The target was glutaredoxin from Pseudomonadota.

Target sequence: MSQHTTNPMVLPDDLPRPEDDGGADHLRGSPMPAIALPSTTGRMIDLSRLRGRSVVYAYPMTGVPNVELPAGWNDIPGARGCTPQTLSFQSQKDVFATLSATIFGLSTQTTAYQQEMSDRLGLSFPILSDADLKLTEALRLPTMTVEGMHLMKRLTLILRDGVVEHVFYPVFPPDRATEDVVAWLRSHPMESREDGVAASVEIYTTPHCPYCRMAKELLIRKGVDFIERDVDGDSKAADEMAARSGGRTVPQIFVGGKHIGGAVDLEAMDRSGRLDAMLGDPE

Starting minibinder sequence: MIYLLEVRYRDRDGNEYTFSVPERPEDGMTEDEVLDEMLRRFRRLFRAYARRHGFEDGEVTINIEVVV

Computed backbone of the complex, before any changes:
């Protein structure tokens, strides 16, 4: 019983569930501030400069074996569970690698404090230290004060190219947080549909062009998104069209970057069903 | 009835792109649901083009109309 309560590797059964206080409502869509933080890798890491997808899990404080937790720790909603949460991310490292997502831990503890945990648990990912509260204050992260310590409340950020793409807050239970993140990443793949450009229609036009109007009306009636370039009086656009299509007449139509031809070609492709096949099912 | 979202973007070099997102509402869709869907599709398309073409500064003009 008492060993179970103080052991950071063990999560008690009846921890209080944190409520959503709205403290993370402003984060989605926010760019990460340009703040370099010390890390357990020995290098400074600036989350605003990361490319691709990153998962940043913020946590209050890890326990150290044989050191008592703060008084009342198990009664503070969301406080207990940092070590089980960290181990959950570590155990799924290969899954995150398959999903092309880099993992970072984040807390207001010093790097020296975090290094002890990282070494003891054999962590393969960096833990970032915001001991000076720079990132906490710049992002207005939700916090709590316990025995004079300013601690982050548990939340998880999914970043894409340094911008907050998704937020998990509150996080509970902490040892199952990783499952929710993995599920989200699987349902929001980065590479499906190749930038959207590969799934789009591009059309070069001029004003007062009956075939251009005919092509656009077809696309509109089929519910197909498209990007139009008006080449009238725009020699750059006209040169681009000529380079891509081999011609200077309008319209010139591209589906997923592939040259289709003009309005007659588009209609023929639609009539045969090949246009729908090239575009896939509309969602 | 078809709703058409047209977004005209003009970059600082004068290059102009018109994004067109047509949507045919199904039975039971509210006007707000139709607009949210069209905006979601536009944002995805615009973000992809912005990354590819380097859209940083520019003017945006938005028009929504009903096409019969």
């Amino acid at each position: 019983m008492s060993q179970h309560t103080t052991n950071p590797m063990v999560l008690p059964d009846d921890l209080p569930r944190p409520e959503d206080d709205g403290g993370a409502d402003h984060l989605r869509g926010s760019p990460m501030p340009a703040i370099a933080l010390p890390s357990t890798t020995g290098r400074m890491i600036d989350l605003s400069r990361l490319r691709g997808r990153s998962v940043v899990y913020a946590y209050p404080m890890t326990g150290v074996p044989n050191v008592e937790l703060p008084a009342g720790w198990n009664d503070i909603p969301g406080a207990r569970g940092c070590t089980p949460q960290t181990l959950s991310f570590q155990s799924q490292k290969d899954v995150f690698a398959t999903l092309s997502a880099t993992i970072f831990g984040l807390s207001t503890q010093t790097t020296a404090y975090q290094q002890e945990m990282s070494d003891r648990l054999g962590l393969s990912f960096p833990i970032l230290s915001d001991a000076d509260l720079k990132l906490t204050e710049a992002l207005r992260l939700p916090t709590m004060t316990v025995e004079g310590m300013h601690l982050m409340k548990r939340l998880t950020l999914i970043l894409r190219d340094g911008v907050v793409e998704h937020v998990f807050y509150p996080v509970f239970p902490p040892d199952r947080a990783t499952e929710d993140v993995v599920a989200w990443l699987r349902s929001h793949p980065m590479e499906s549909r190749e930038d959207g450009v590969a799934a789009s229609v591009e059309i070069y036009t001029t004003p007062h062009c009956p075939y251009c109007r005919m092509a656009k009306e077809l696309l509109i009636r089929k519910g197909v998104d498209f990007i139009e370039r008006d080449v009238d009086g725009d020699s750059k656009a006209a040169d681009e069209m000529a380079a891509r299509s081999g011609g200077r007449t309008v319209p010139q139509i591209f589906v997923g970057g592939k040259h289709i031809g003009g309005a007659v070609d588009l209609e023929a492709m639609d009539r045969s069903g090949r246009l729908d096949a090239m575009l896939g099912d509309p969602e | 009835m078809i709703y058409l979202l047209e977004v005209r973007y003009r970059d600082r070099d004068g290059n102009e792109y018109t994004f067109s997102v047509p949507e045919r509402p199904e039975d039971g869709m509210t006007e707000d649901e139709v607009l949210d869907e069209m905006l979601r599709r536009f944002r995805r398309l615009f973000r992809a083009y912005a990354r590819r073409h380097g859209f940083e500064d520019g003017e945006v003009t938005i028009n929504i109309e009903v096409v019969v």

Every structure and effect reported here came from a computer model's prediction of the interface, not from measurement.

Round 1 made the binder substitutions Leu4Ala and Glu16Pro. Leu4, on strand 1, had rested against target Ile220, while Glu16, on strand 2, had grazed target Glu228 and Arg229. Predicted binding strength seemed lower than for the starting design, which remained the current lead. Pro16 made only glancing contacts, and Ala4 no longer reached Ile220. Losing that hydrophobic contact may have hurt, as may placing proline in a strand.

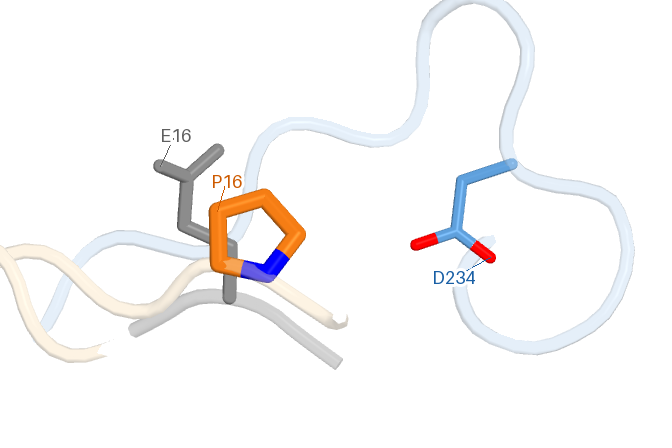
Glu16Pro near target Asp234, with the old side chain in gray, the new one in orange and the target residue in blue. These views use one predicted model apiece and draw its polar contacts as dashes; a bond that most other predictions lack is treated as absent in the text.

Round 2 tried Phe19Arg and Arg41Asn. Binder Phe19, on strand 2, had lain against target Ile227, and Arg41, on helix 1, had formed a salt bridge with target Asp225. With both, the binder was predicted to rank far below the current lead. Arg19 took over the salt bridge and still touched Ile227, but Asn41 made no lasting contact. The binder shifted and lost its Leu45 and Tyr49 contacts too, suggesting that the helix had loosened from the target.

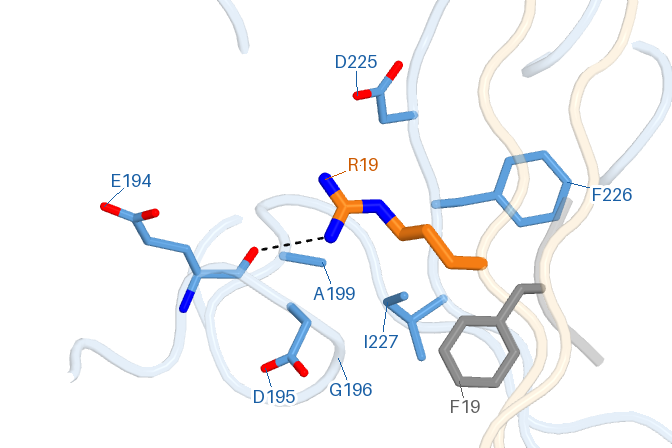
Phe19Arg, with target residues including Asp225, Phe226 and Ile227.

Round 3 paired Tyr17Glu with Arg24Ser. Binder Tyr17, on strand 2, had covered target Ile227 and Arg229, and Arg24, in a loop, had brushed target Arg221. Carrying these substitutions, the binder was expected to bind far worse than the current lead. It could not be placed reliably, so its new contacts were unknown. Glutamate was plausibly a poor replacement for an aromatic ring over hydrophobic Ile227.

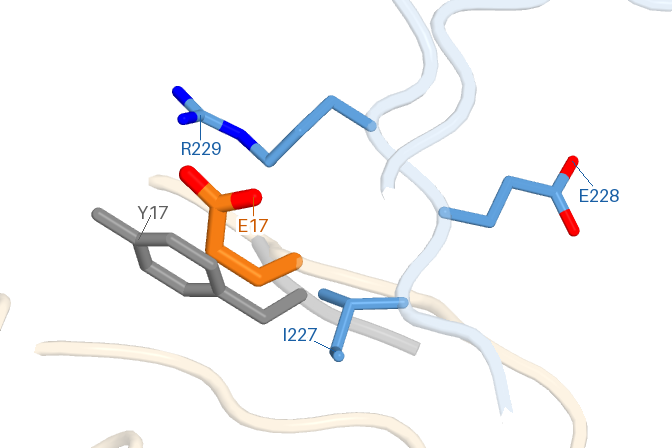
Tyr17Glu overlaid on the earlier pose, beside target Ile227, Glu228 and Arg229.

Round 4 introduced Leu4Lys and Asn15Asp. Binder Leu4 had contacted target Ile220, and Asn15, on strand 2, had skimmed target Arg229 and Lys236. Swapping these in left a much weaker binder in the prediction, with no dependable placement. A charge facing Ile220 was a likely liability, though the pairing left the cause open.

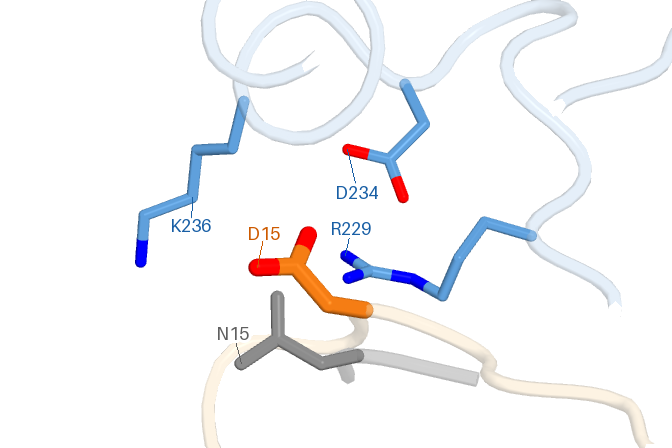
Asn15Asp overlaid on the earlier pose, near target Arg229, Asp234 and Lys236.

Round 5 tested Arg24Lys and Leu45Val. Binder Arg24 had just reached target Arg221, and Leu45, on helix 1, had leaned on target Ile227. The prediction flagged the variant as probably indistinguishable from the current lead, and it was not kept. The pose shifted and Lys24 had no regular partner, but Val45 still met Ile227, so a smaller hydrophobic side chain appeared adequate there.

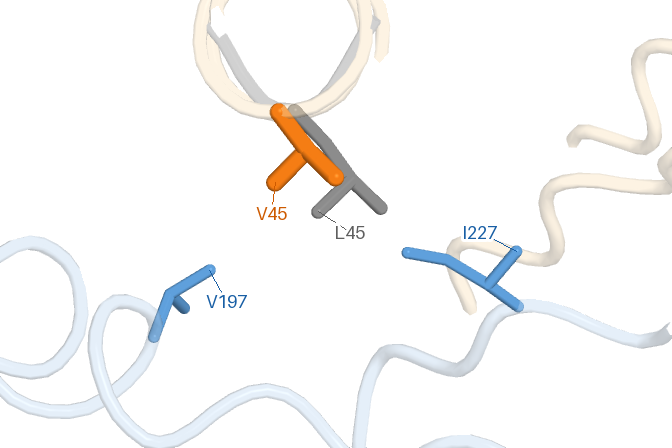
Leu45Val beside target Val197 and Ile227.

Round 6 changed strand 1 with Ile2Arg and Leu4Phe. Both original binder residues had sat against target Ile220. By the model's reckoning, the variant was a weaker binder than the current lead. It adopted a different pose, with Arg2 against target Pro31 and Phe4 against target Arg28, Gly29 and Glu165. The added charge and bulk may have suited Ile220 less well than the original aliphatic pair.

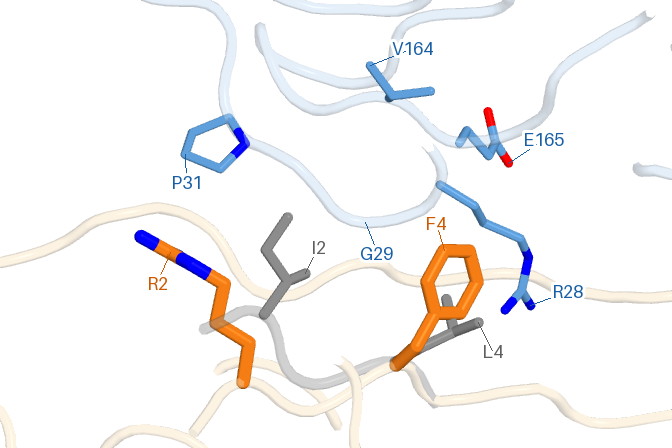
Leu4Phe and Ile2Arg with target Arg28, Gly29, Pro31, Val164 and Glu165.

Round 7 combined Phe19Asp and Ser20Arg on strand 2. Binder Phe19 had pressed on target Ile227, while Ser20 had touched target Phe226 and hydrogen-bonded to it backbone to backbone. Computed binding strength seemed far lower than for the current lead, and no trustworthy pose emerged. Aspartate would have removed hydrophobic cover from Ile227 and brought negative charge near target Asp225, although Arg20 may also have contributed.

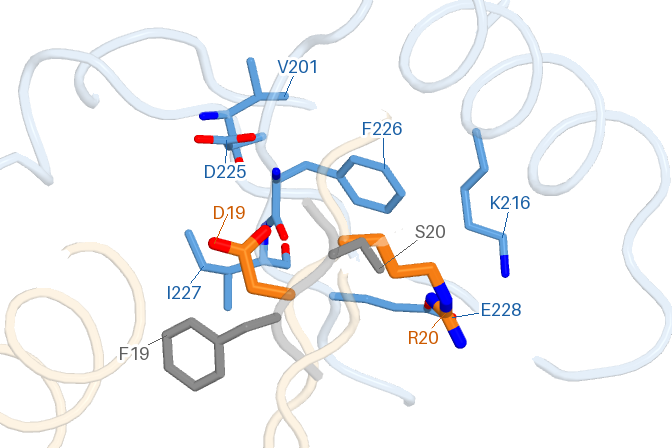
Phe19Asp and Ser20Arg overlaid on the earlier pose, with target residues including Asp225, Phe226, Ile227 and Glu228.

Round 8 made Glu16Ala and Val21Ile, both on strand 2. Binder Glu16 had lightly touched target Glu228 and Arg229, and Val21 had rested on target Asp225. With these, the binder likely ranked above the current lead in predicted binding, and both substitutions were carried forward. The backbone of Ala16 hydrogen-bonded to Arg229, while Ile21 kept the Asp225 contact. Removing a negative charge near Glu228 may have helped the strand settle, but neither change was tested alone.

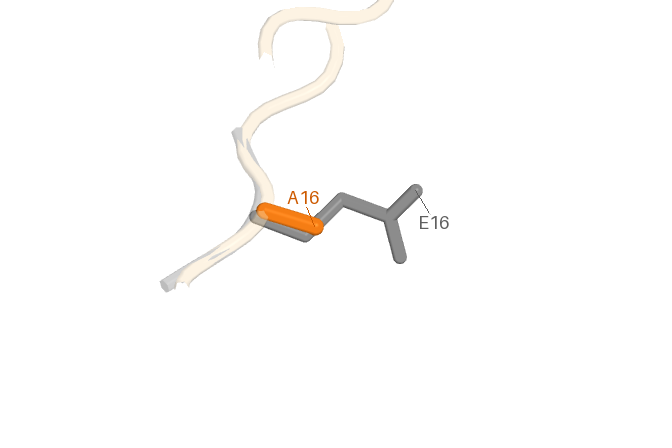
Glu16Ala, with no target residue close enough to be drawn.

Round 9 tried Leu4Pro and Glu33Asp. Binder Leu4 had touched target Ile220, whereas Glu33, on helix 1, had made no consistent contact. Carrying the pair, the binder was modelled as binding far worse than the current lead. Pro4 still met Ile220, but the pose shifted and Ala16 lost its hydrogen bond to target Arg229. New contacts from binder Asn15 and Arg24 evidently did not compensate. Proline lacks a backbone amide hydrogen and may have distorted strand 1.

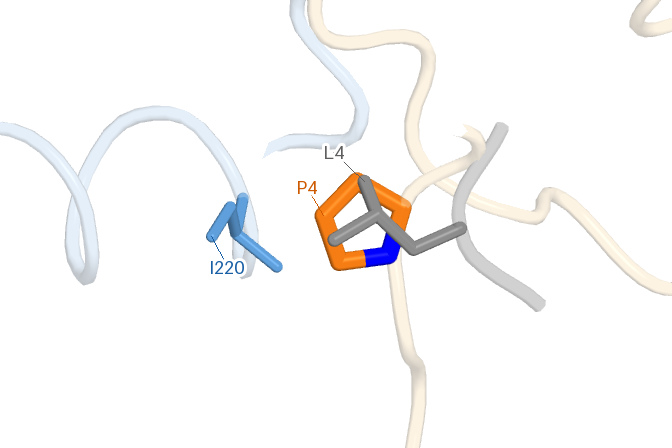
Leu4Pro beside target Ile220.

Round 10 altered helix 1 with Glu37Ala and Arg52Lys. Binder Glu37 had lacked a regular target partner, and Arg52 had grazed target Val197 and Glu202. With these swapped in, predicted binding ended up much like that of the current lead, which stayed in place. Neither new residue held a contact, consistent with both positions contributing little in this design.

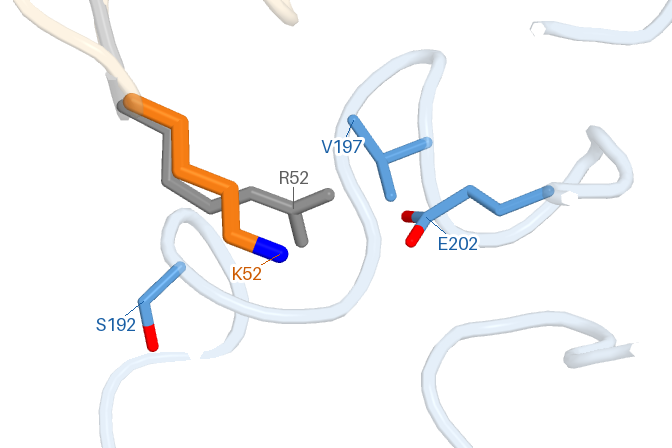
Arg52Lys near target Ser192, Val197 and Glu202.

Round 11 introduced Ala16Tyr and Ile21Lys. Binder Ala16 had bonded through its backbone to target Arg229, and Ile21 had lain against target Asp225. The prediction flagged this variant as probably far looser than the current lead. Tyr16 kept the backbone bond and Lys21 gained a salt bridge to Asp225, but the binder shifted, losing Arg41's bridge to that aspartate and Leu45's contact with target Ile227. Lysine may have displaced Arg41 and so unseated the helix.

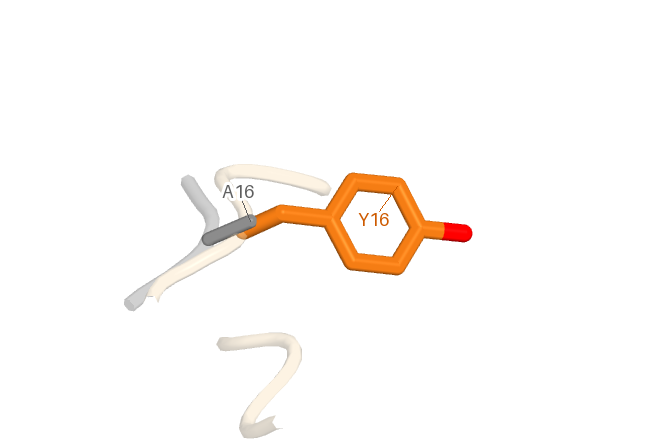
Ala16Tyr, with no target residue near enough to appear.

Round 12 tested Glu37Asp and Arg51Ile, at two binder helix positions that had no stable target contact in the current lead. By the model's reckoning, the variant was about as good a binder, and the lead was unchanged. The pose shifted and Ile51 reached target Thr98, a contact outside the main site that brought no evident benefit.

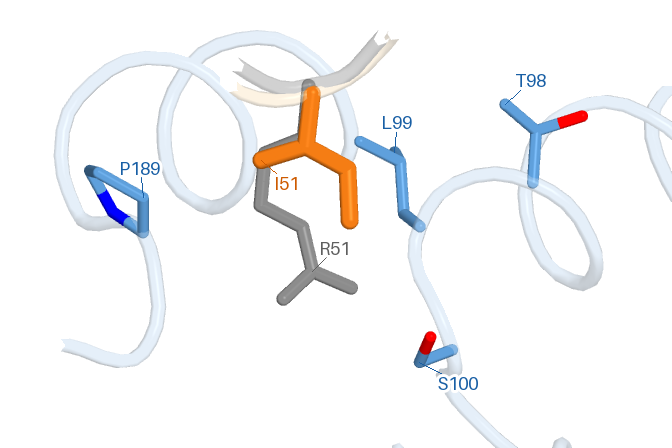
Arg51Ile with target Thr98, Leu99, Ser100 and Pro189.

Round 13 paired Asn15Asp with Tyr17Phe. Binder Asn15 had brushed target Arg229 and Lys236, and Tyr17 had lain across target Ile227 and Arg229. Predicted binding strength seemed lower than for the current lead. Phe17 kept both contacts, and Asp15 formed a salt bridge with Arg229 while sitting near the like charge of target Asp234. The pose shifted, separating binder Tyr49 from target Glu202. Either the missing hydroxyl or the new charge could have prompted the move.

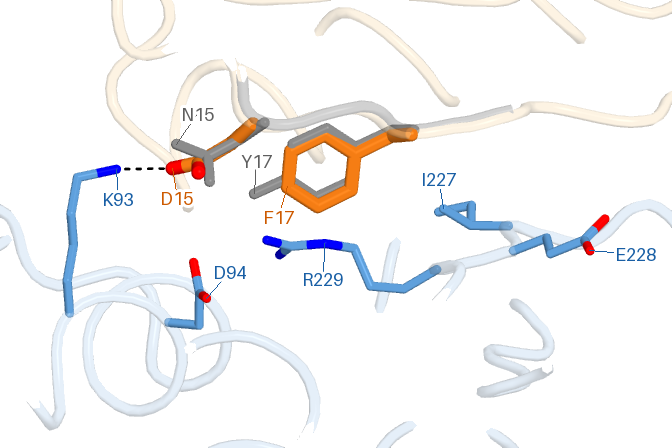
Tyr17Phe and Asn15Asp, with target residues including Ile227, Glu228 and Arg229.

Round 14 made Glu23Asp on strand 2 and Glu37Arg on helix 1. Neither binder glutamate had engaged the target consistently. With these, the binder likely ranked alongside the current lead in predicted binding, and they were not retained. The pose shifted, but neither new side chain found a partner, which probably explained why even a charge reversal mattered little.

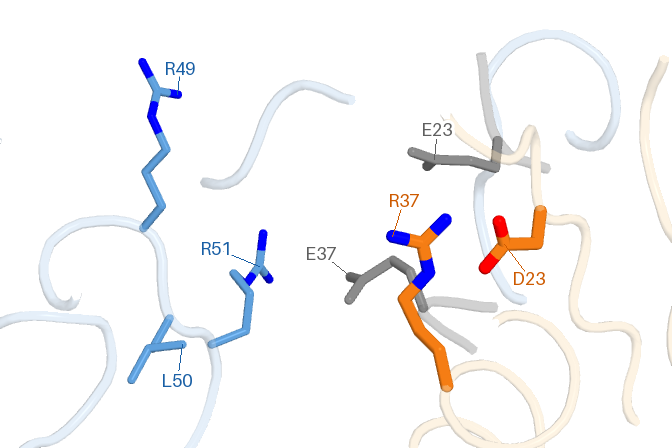
Glu37Arg and Glu23Asp with target Arg49, Leu50 and Arg51.

Round 15 combined Thr18Glu and Arg47Asn. Binder Thr18, on strand 2, had shared a backbone hydrogen bond with target Glu228, while Arg47, on helix 1, had held no contact. Carrying both, the binder was predicted to bind far worse than the current lead, and its position became uncertain. Repulsion between Glu18 and Glu228, along with the loss of strand-favoring threonine, may have disrupted the backbone pairing.

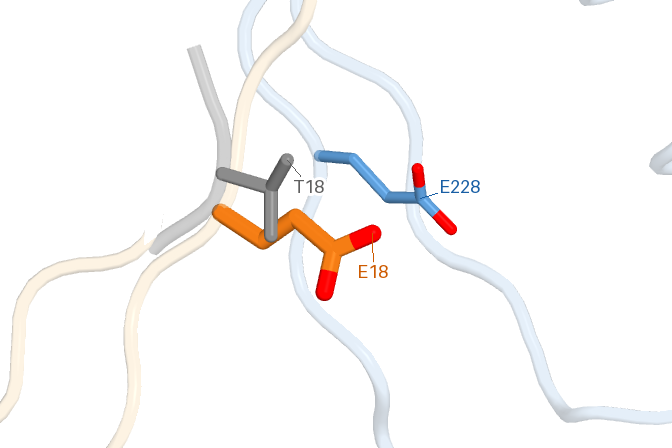
Thr18Glu overlaid on the earlier pose, beside target Glu228.

Round 16 tried Ser20Tyr and Val67Arg. Binder Ser20 had touched target Phe226 and paired with its backbone, while Val67, on strand 3, had no regular partner. Swapping these in gave a stronger predicted binder, which became the current lead. Tyr20 preserved the backbone bond, lay against target Phe226 and Glu228, and hydrogen-bonded to Glu228. Arg67 formed a salt bridge with target Glu217 and rested on target Ile220. Each offered both nonpolar surface and a polar partner for an acidic residue, so either or both could have accounted for the gain.

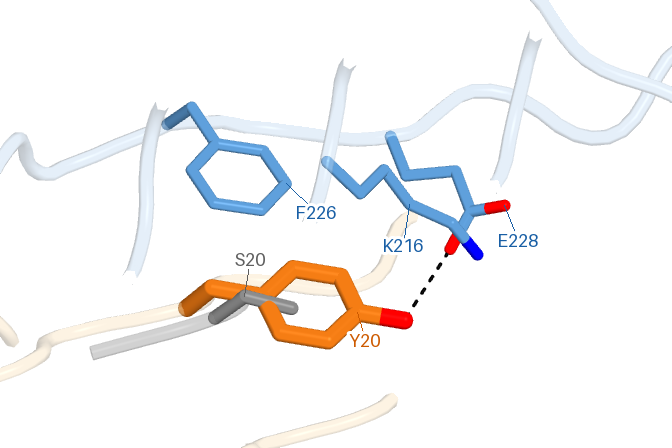
Ser20Tyr with target Lys216, Phe226 and Glu228.

Round 17 tested Asn15Asp and Ile21Val. Binder Asn15 had skimmed target Asp234, and Ile21 had contacted target Asp225. By the model's reckoning, the variant was about as good a binder as the current lead, and it was not adopted. Val21 kept the Asp225 contact. Asp15 gained a salt bridge to target Lys236 but lay near Asp234, so attraction and repulsion may have cancelled.

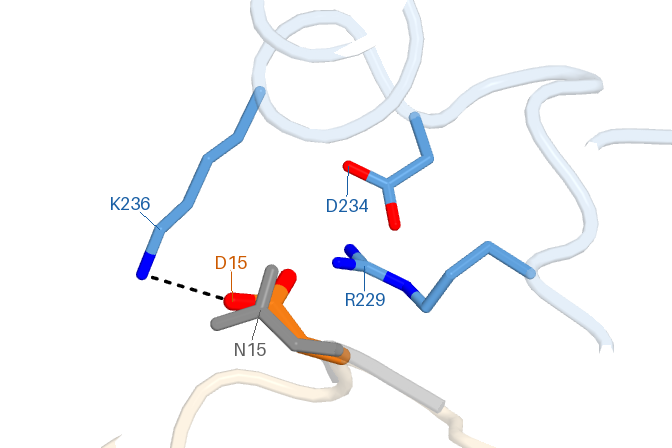
Asn15Asp near target Arg229, Asp234 and Lys236.

The best design overall came from round 16 and carried Glu16Ala, Ser20Tyr, Val21Ile and Val67Arg. It was predicted to bind far better than the starting design, and its interface was modelled with confidence.

Final sequence: MIYLLEVRYRDRDGNAYTFYIPERPEDGMTEDEVLDEMLRRFRRLFRAYARRHGFEDGEVTINIEVRV

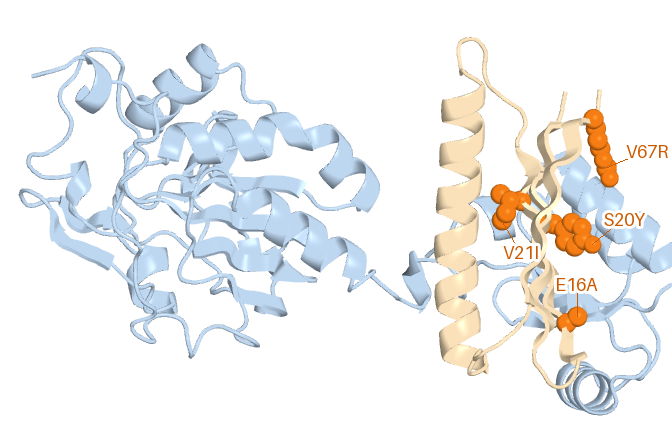
The whole final complex, with the target in pale blue, the binder in pale orange and side chains that differ from the start as orange spheres.

The predictions favored a binder whose strand 2 paired with a target strand, through backbone bonds from binder positions 18 and 20 to target Glu228 and Phe226. The preferred strand had alanine at 16, tyrosine at 17, threonine at 18, phenylalanine at 19, tyrosine at 20, and isoleucine or valine at 21. Target Ile227 formed a hydrophobic center, covered by binder Tyr17, Phe19, Tyr49 and Leu45, with valine tolerated at 45. Target Ile220 provided a second patch, met by binder Leu4, Pro22 and Arg67.

Around these patches, the favored design matched acidic target residues with arginine or tyrosine: binder Arg41 with Asp225, Arg67 with Glu217, and Tyr49 with Glu202. Binder Arg51 and Arg52 also formed salt bridges in the final model, to target Glu191 and Glu202, although both had tolerated replacement earlier, as had positions 23 and 37.

The predictions disfavored variants that put charged residues at binder positions 17 to 21, placed proline at 4 or 16, replaced Leu4, or lost the helix's contacts with the target, even when a new salt bridge appeared. Because the substitutions came in pairs, these preferences for individual positions remained inferences.